Fitting an antibody to the strands of a cupin barrel

A tryptophan is the bulkiest residue in this site, and the starting antibody meets it with a hydrogen bond to its backbone. It belongs to a patch made mostly of strands on the target, Cupin 2 conserved barrel domain-containing protein.

The target sequence: MAADAVQVAPDAYKVLFENDRVRLLEARLQPGATTAMHHHHDNLVYNLADGQAAFTDESGATVEVSLVAGSTMWSPAVDHSTHNTGSTEVRSLIFELKRPASN

The starting antibody Fv: VH: EVQLVQSGAEVKKPGESLKISCKGSGYTFTKYYIGWVRQMPGKGLEWMGIIKPSDSKTRYSPSFQGQVTISADKSITTAYLQWSSLKASDTAMYYCARLNSKLSQAMDHWGQGTLVTVSS VL: DIVMTQTPLSSPVTLGQPASISCRSSQSLEYIYGILTLYWLQQRPGQPPRLLIYEASKRDSGVPDRFSGSGAGTDFTLKISRVEAEDVGVYYCMQSRKLPLTFGGGTKVEIK

Backbone model:
Amino acid sequence: MAADAVQVAPDAYKVLFENDRVRLLEARLQPGATTAMHHHHDNLVYNLADGQAAFTDESGATVEVSLVAGSTMWSPAVDHSTHNTGSTEVRSLIFELKRPASN
Amino acid sequence: EVQLVQSGAEVKKPGESLKISCKGSGYTFTKYYIGWVRQMPGKGLEWMGIIKPSDSKTRYSPSFQGQVTISADKSITTAYLQWSSLKASDTAMYYCARLNSKLSQAMDHWGQGTLVTVSS
Amino acid sequence: DIVMTQTPLSSPVTLGQPASISCRSSQSLEYIYGILTLYWLQQRPGQPPRLLIYEASKRDSGVPDRFSGSGAGTDFTLKISRVEAEDVGVYYCMQSRKLPLTFGGGTKVEIK
Repeated sequence: MAADAVQVAPDAYKVLFENDRVRLLEARLQPGATTAMHHHHDNLVYNLADGQAAFTDESGATVEVSLVAGSTMWSPAVDHSTHNTGSTEVRSLIFELKRPASN
Repeated sequence: EVQLVQSGAEVKKPGESLKISCKGSGYTFTKYYIGWVRQMPGKGLEWMGIIKPSDSKTRYSPSFQGQVTISADKSITTAYLQWSSLKASDTAMYYCARLNSKLSQAMDHWGQGTLVTVSS
Repeated sequence: DIVMTQTPLSSPVTLGQPASISCRSSQSLEYIYGILTLYWLQQRPGQPPRLLIYEASKRDSGVPDRFSGSGAGTDFTLKISRVEAEDVGVYYCMQSRKLPLTFGGGTKVEIK
């Protein structure tokens, strides 16, 4: 399991709220920017802007996702790096649930 | 338009070296991973490994780690699969394929295959 | 490794009738954001594999709409609504959720 997202990529992830059950992050990633490999708990994402991002796991497998302002997306716990492949800032809220990662 | 053209069939003896090629055209070569897949006669498909041509980083299937070398020369848009010492059990068809991140890394284009026959 | 199990092994089908191929994975193929890392390939006799379906249900460009994919989690299906002579070949499922990338054992579709 990779290191925590806020520790690895403090320029990309800002903690807006945290207690013993949940953590809310604001994610901001400028066009062309890449984070190092980091870990998120199970999470629900709310996208604040349209964007395009590529997500690469520790195996090197990469998927590209279109982000739509106002849309929501679910992710199980994950280790990945993030690359903004679009021309605008990626901006999202990430609501993390503090639970063990699944396989 | 997009093409992966592989080098021709090879007939070799055990212990010989071999390097087969996969030349990509019709697209930006360095934007896509290249994977290698083995198909033994009458058998299914086996993933051997992938390479990112822009920086030559590779990942191998555990079954092939140390058995083959995957490489690329981006200046001539070509990926390679190489053995230092062939075995009879290496007799198979070998395919290269392009992985496309916009299709969730689907293998969206395949080479025509290179038949490698290793016999005494 | 994620084990991919295909059934049936062989599917003889009358021309113009449907065919259905099952693929089951030993682990969930759900990646982030609802992306299903499951693919279907077609290998016609004497030819290289060809991509048919990615993300479990999305047809690649140029693939006829008689091919459809469905499923989620660990259970996936490829359907051919009306089998044509050109559909003869071996069909493979493949996963990319985890390395090593793994394939199902294949399903041979043939005209009876």

Every structure and binding outcome here is a computed prediction, and none comes from an experiment. Residues are numbered sequentially along each chain, not by an antibody scheme.

At the start, the heavy-chain loop CDR-H3 lies against target T62 and E64, while the light-chain loop CDR-L1 covers a hydrophobic patch around target F55 and V63. Each mutant is made from the running best and compared with it.

1. Light-chain G34->L, in CDR-L1, is expected to give a weaker binder. The glycine only grazes target W74, and the mutant cannot be placed reliably on the target. The loop may need glycine's small size or backbone freedom, but the contacts do not settle this.

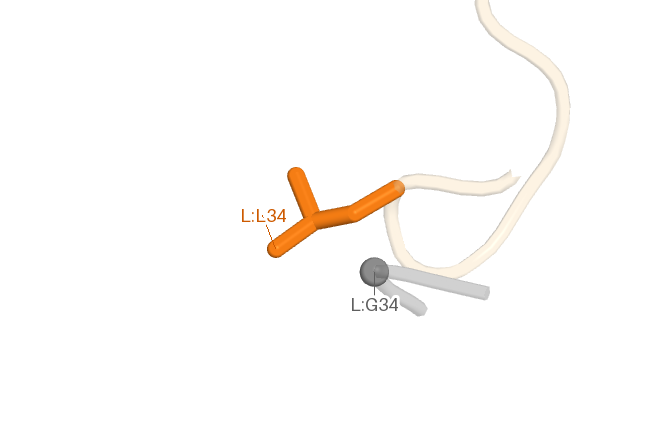
Light-chain G34->L, with the old residue gray and the new one orange; target residues, blue in close-ups, are too distant to appear. Each close-up shows one of several predicted models, with close polar atoms joined by dashes; a bond that most other predictions lack is treated as absent in the text.

2. Heavy-chain S101->H, in CDR-H3, is also expected to weaken binding. The serine rests against target T62, and its backbone hydrogen-bonds to that of target E64. Histidine yields no trustworthy structure, so a poor fit for its polar ring is only a guess.

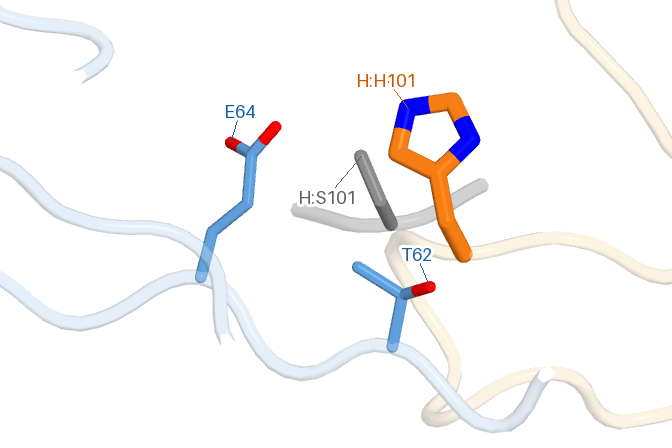
Heavy-chain S101->H beside target T62 and E64.

3. With light-chain Y33->R and L99->I together, predicted binding is about unchanged. The tyrosine lies against target V45, F55, V65, M73 and S75, while the leucine, in CDR-L3, touches target S59. The mutant's placement is too uncertain to show what replaces these contacts, and the starting design remains the running best.

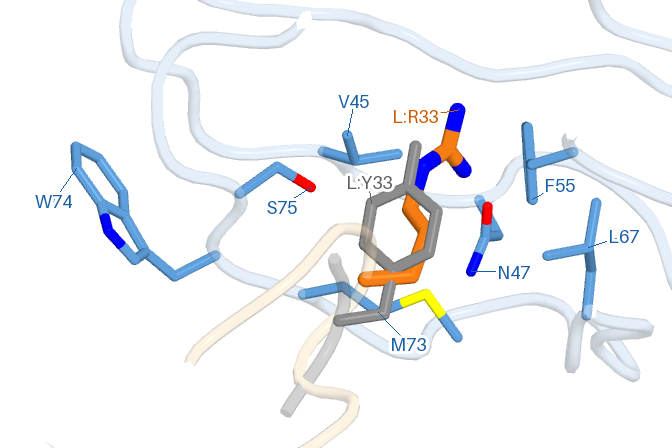
Light-chain Y33->R among target V45, F55, M73, W74 and S75.

4. Light-chain Y33->R alone is expected to make a weaker binder. There is no dependable model of the complex, but a charged arginine seems a poor substitute for a ring on this largely hydrophobic patch. The comparison with mutant 3 suggests that light-chain L99->I offsets the cost there, for reasons the contacts do not reveal.

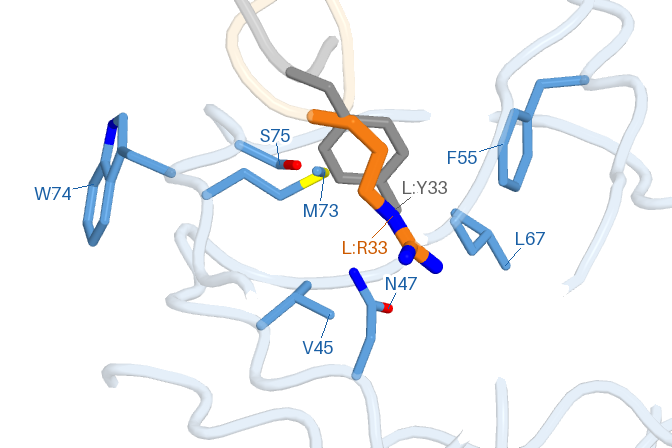
Light-chain Y33->R as a single swap, near target V45, F55 and M73.

5. Light-chain Y31->F, in CDR-L1, is expected to produce a stronger binder and becomes the running best. The tyrosine touches only target V63, whereas phenylalanine also reaches F55, T56 and D57. Losing the hydroxyl apparently lets the ring settle closer. Nearby, light-chain R97 gains a salt bridge to target D57, and light-chain I32 trades target V63 and S75 for H80. Heavy-chain S104 picks up target V63, while heavy-chain S101 leaves target T62.

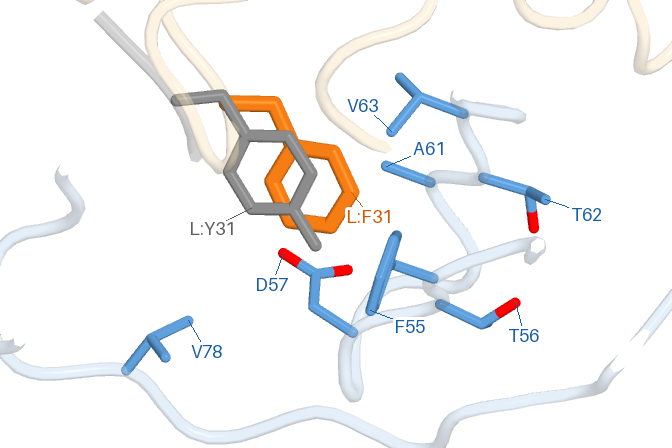
Light-chain Y31->F with target F55, T56, D57 and V63.

6. A much weaker binder is expected from light-chain R97->E, in CDR-L3. The arginine pairs with target D57, and its backbone hydrogen-bonds to target S59. The mutant has no reliable binding geometry, but reversing the charge probably turns attraction to the aspartate into repulsion.

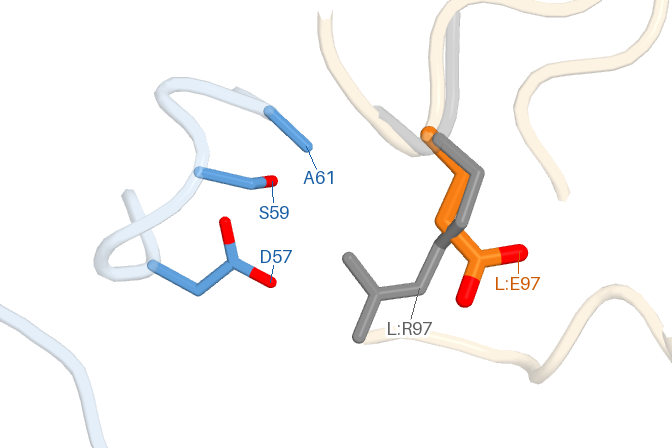
Light-chain R97->E, overlaid on the earlier design's pose, with target D57, S59 and A61.

7. The mutant carrying heavy-chain S104->N and light-chain R97->K is expected to be a far weaker binder. The serine touches target V63 and the arginine pairs with target D57, but where their replacements sit is unclear. Lysine keeps the charge, so arginine's reach and forked tip may matter, or asparagine may crowd CDR-H3. Neither swap can be blamed alone.

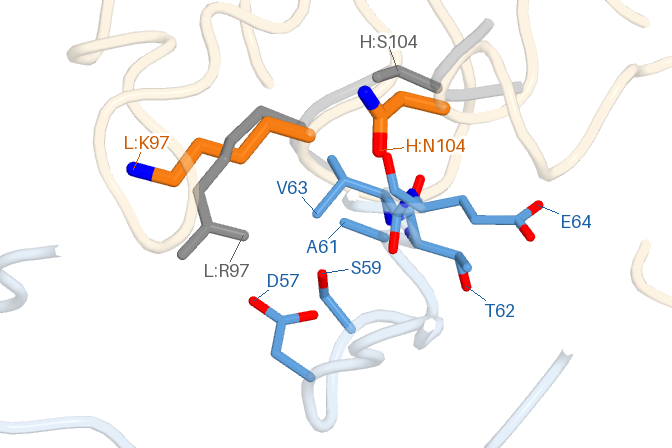
Heavy-chain S104->N and light-chain R97->K, overlaid on the earlier design's pose, near target D57 and V63.

8. Combining heavy-chain Q105->E with the light-chain reversion F31->Y is expected to give a weaker binder. In CDR-H3, the glutamate keeps glutamine's contact with target T62, adds hydrogen bonds to it and touches target A61. The tyrosine, however, gives up target F55, T56 and D57, keeping only V63. That loss plausibly outweighs the new bonds, though the added charge could also cost something.

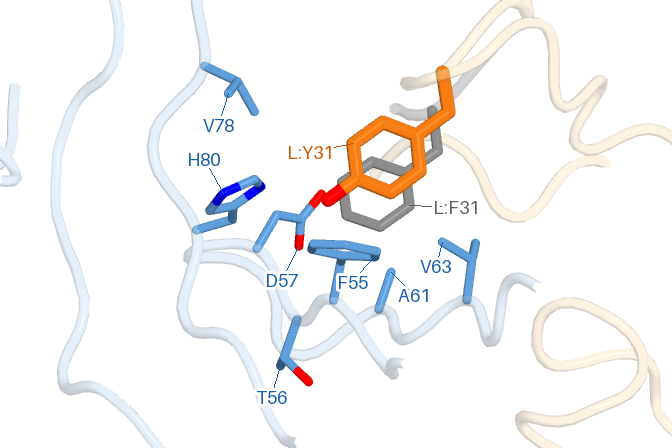
Light-chain F31->Y near target F55, T56, D57 and V63.

9. Heavy-chain S101->F with light-chain I32->E is expected to be a much stronger binder, and both swaps enter the running best. The phenylalanine loses serine's side-chain hydrogen bond to target E64, but keeps the backbone pairing and leans on target T62. The glutamate retains isoleucine's contacts with target F55 and H80, adds V78 and hydrogen-bonds to H80. Heavy-chain Q105 also gains a bond to the backbone of target T62. Added packing and a polar partner for the histidine may both help, in shares this mutant cannot separate.

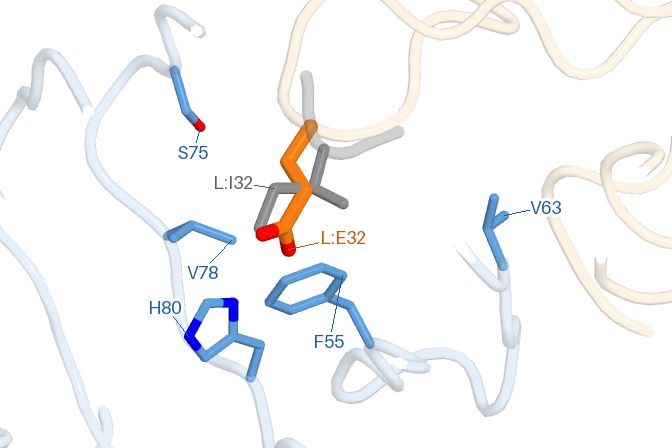
Light-chain I32->E beside target F55, V78 and H80.

10. Predicted binding drops sharply with light-chain E32->V and Y33->S. Valine still touches target F55 and V78 but loses H80 altogether. Serine stays near target M73 and S75 without reaching V45 or F55. Neighboring loop residues find new contacts, including a backbone bond from light-chain G34 to target W74, but these apparently cannot replace the ring and the bond to histidine.

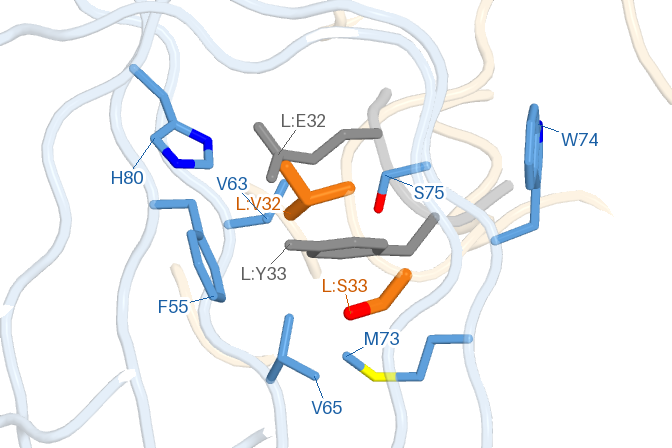
Light-chain E32->V and Y33->S with target F55, M73, S75 and H80.

11. The light-chain reversions F31->Y and E32->I are expected to leave a far weaker binder. The tyrosine again touches only target V63, and the isoleucine lies against target F55, V63, S75 and V78 without engaging H80. Heavy-chain F101 is still present, so it cannot by itself account for the progress so far.

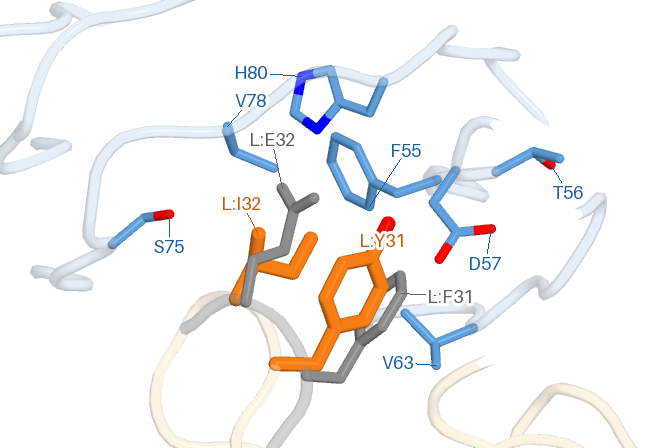
Light-chain F31->Y and E32->I near target F55, D57, V63 and H80.

12. Light-chain E32->M plus R97->K is likewise expected to be a much weaker binder. The original residues hold target H80 and D57, respectively, and no convincing complex emerges for the mutant. Methionine is a poor stand-in for a hydrogen-bonding carboxylate. Lysine, shared with mutant 7, is also suspect, though neither mutant isolates it.

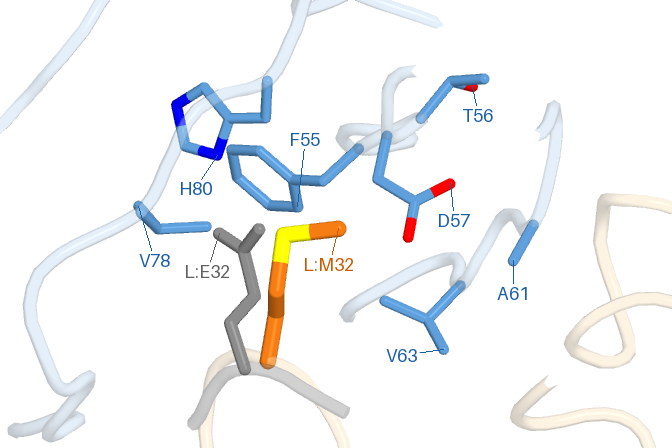
Light-chain E32->M with target F55, V78 and H80.

13. On its own, heavy-chain Q105->E is expected to weaken binding greatly. Glutamine rests on target T62 and hydrogen-bonds to its backbone, while glutamate keeps no consistent hold on the target. Losing the amide's hydrogen-bond donor may be the cause. Glutamate does bond to target T62 in mutant 8, however, so its fit seems to depend on the surrounding residues.

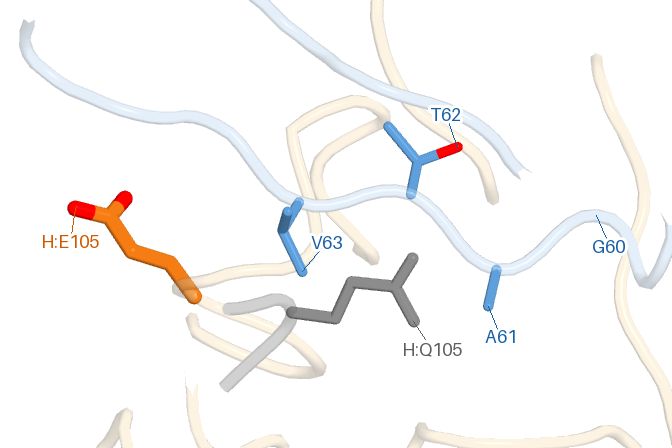
Heavy-chain Q105->E alongside target G60, A61, T62 and V63.

14. Heavy-chain F101->I is expected to make a stronger binder, which takes over as the running best. Isoleucine preserves the contact with target T62 and the backbone bond to target E64, and now also presses against E64. A side chain branched close to the backbone suits extended conformations, which may help it lie along this strand. Light-chain L99 also gains contacts with target S59 and G60, as light-chain K98 leaves target S59.

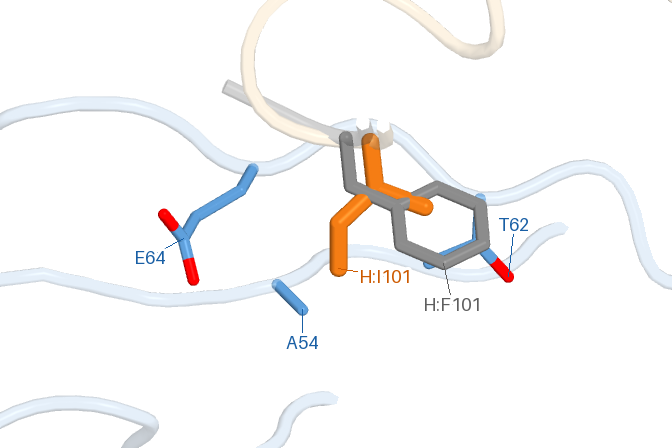
Heavy-chain F101->I with target A54, T62 and E64.

15. Heavy-chain R59->I, in CDR-H2, is expected to bind about as well as the running best, and is not carried forward. Arginine hydrogen-bonds to the backbone of target S59, whereas isoleucine merely brushes target S59 and G60. That bond seems to contribute little.

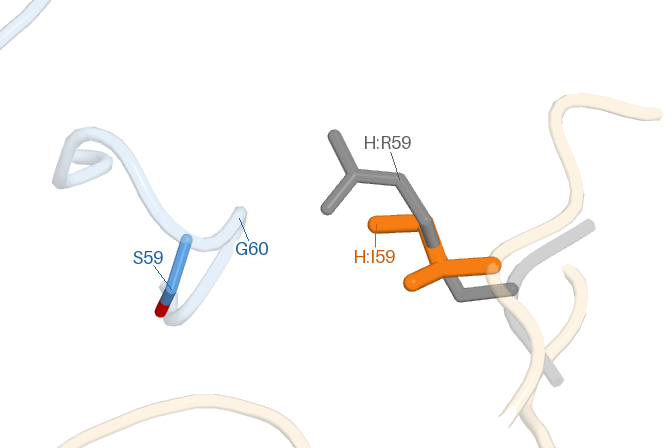
Heavy-chain R59->I near target S59 and G60.

16. Together, heavy-chain S104->L and light-chain Y33->L are expected to give a far weaker binder. The serine sits against target V63, and the tyrosine spans target V45, F55, M73, W74 and S75. The mutant's position on the target is unresolved. Leucine could be too bulky at the first site, too short at the second, or both.

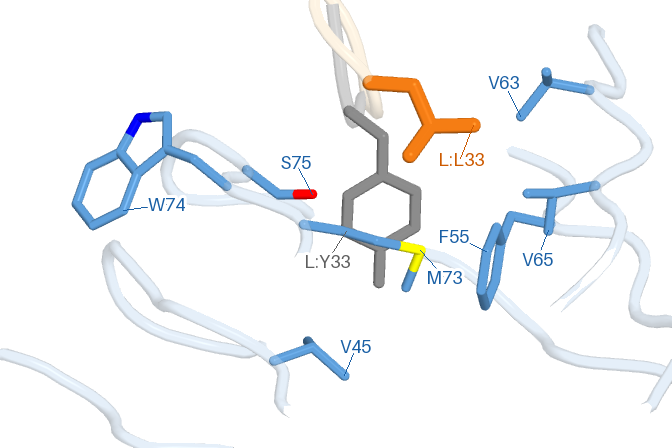
Light-chain Y33->L among target V45, F55, M73 and W74.

17. Light-chain F31->L is expected to be a much weaker binder. Leucine touches target A61 and V63 but misses F55 and D57. The heavy chain also loses contacts, from its R59, K102 and S104 to target S59, Q52 and V63, respectively. Since tyrosine also does worse here, this position seems to need a flat ring with no hydroxyl.

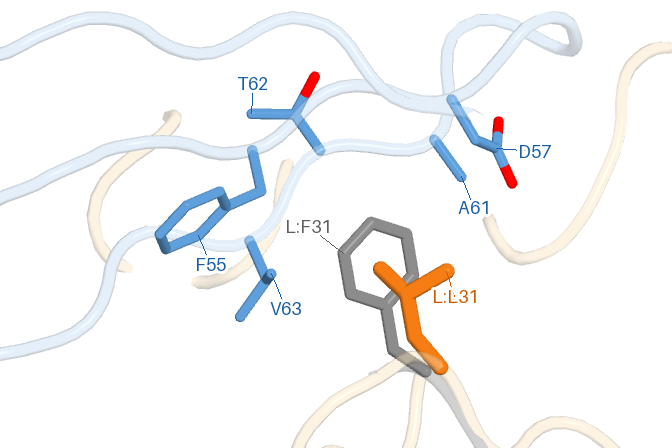
Light-chain F31->L with target F55, D57, A61 and V63.

The best design overall is mutant 14, which is expected to be a much stronger binder than the start. Its net swaps are heavy-chain S101->I and light-chain Y31->F and I32->E, and its interface is modelled with confidence.

The final sequence: VH: EVQLVQSGAEVKKPGESLKISCKGSGYTFTKYYIGWVRQMPGKGLEWMGIIKPSDSKTRYSPSFQGQVTISADKSITTAYLQWSSLKASDTAMYYCARLNIKLSQAMDHWGQGTLVTVSS VL: DIVMTQTPLSSPVTLGQPASISCRSSQSLEFEYGILTLYWLQQRPGQPPRLLIYEASKRDSGVPDRFSGSGAGTDFTLKISRVEAEDVGVYYCMQSRKLPLTFGGGTKVEIK

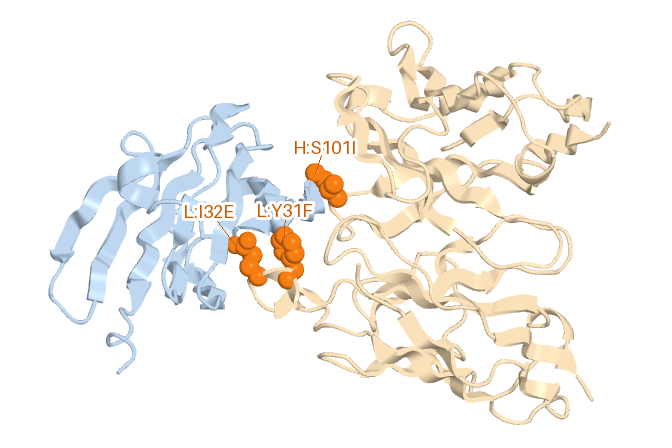
The final complex, with the target pale blue, the binder pale orange and side chains that differ from the start as orange spheres.

Against this target, the predictions favor aromatic rings on either side of an acid in CDR-L1. Light-chain F31 covers target F55, D57 and V63, and light-chain Y33 covers the patch around target V45 and M73. Between them, light-chain E32 hydrogen-bonds to target H80, although its benefit is only seen alongside other swaps. In CDR-L3, the preferred partner for target D57 is an arginine at light-chain 97.

Along the target strand from T62 to E64, the predictions favor a branched hydrophobic residue at heavy-chain 101 with its backbone pairing intact, a neutral amide at heavy-chain 105 and, less certainly, a small residue at heavy-chain 104. Heavy-chain 59 looks more forgiving.

They argue against glutamate at light-chain 97 or heavy-chain 105, histidine at heavy-chain 101, tyrosine or leucine at light-chain 31, leucine at light-chain 34, and removing the ring at light-chain 33. Acids appear to need a specific partner here: glutamate is favored facing the target's histidine and strongly disfavored facing its aspartate.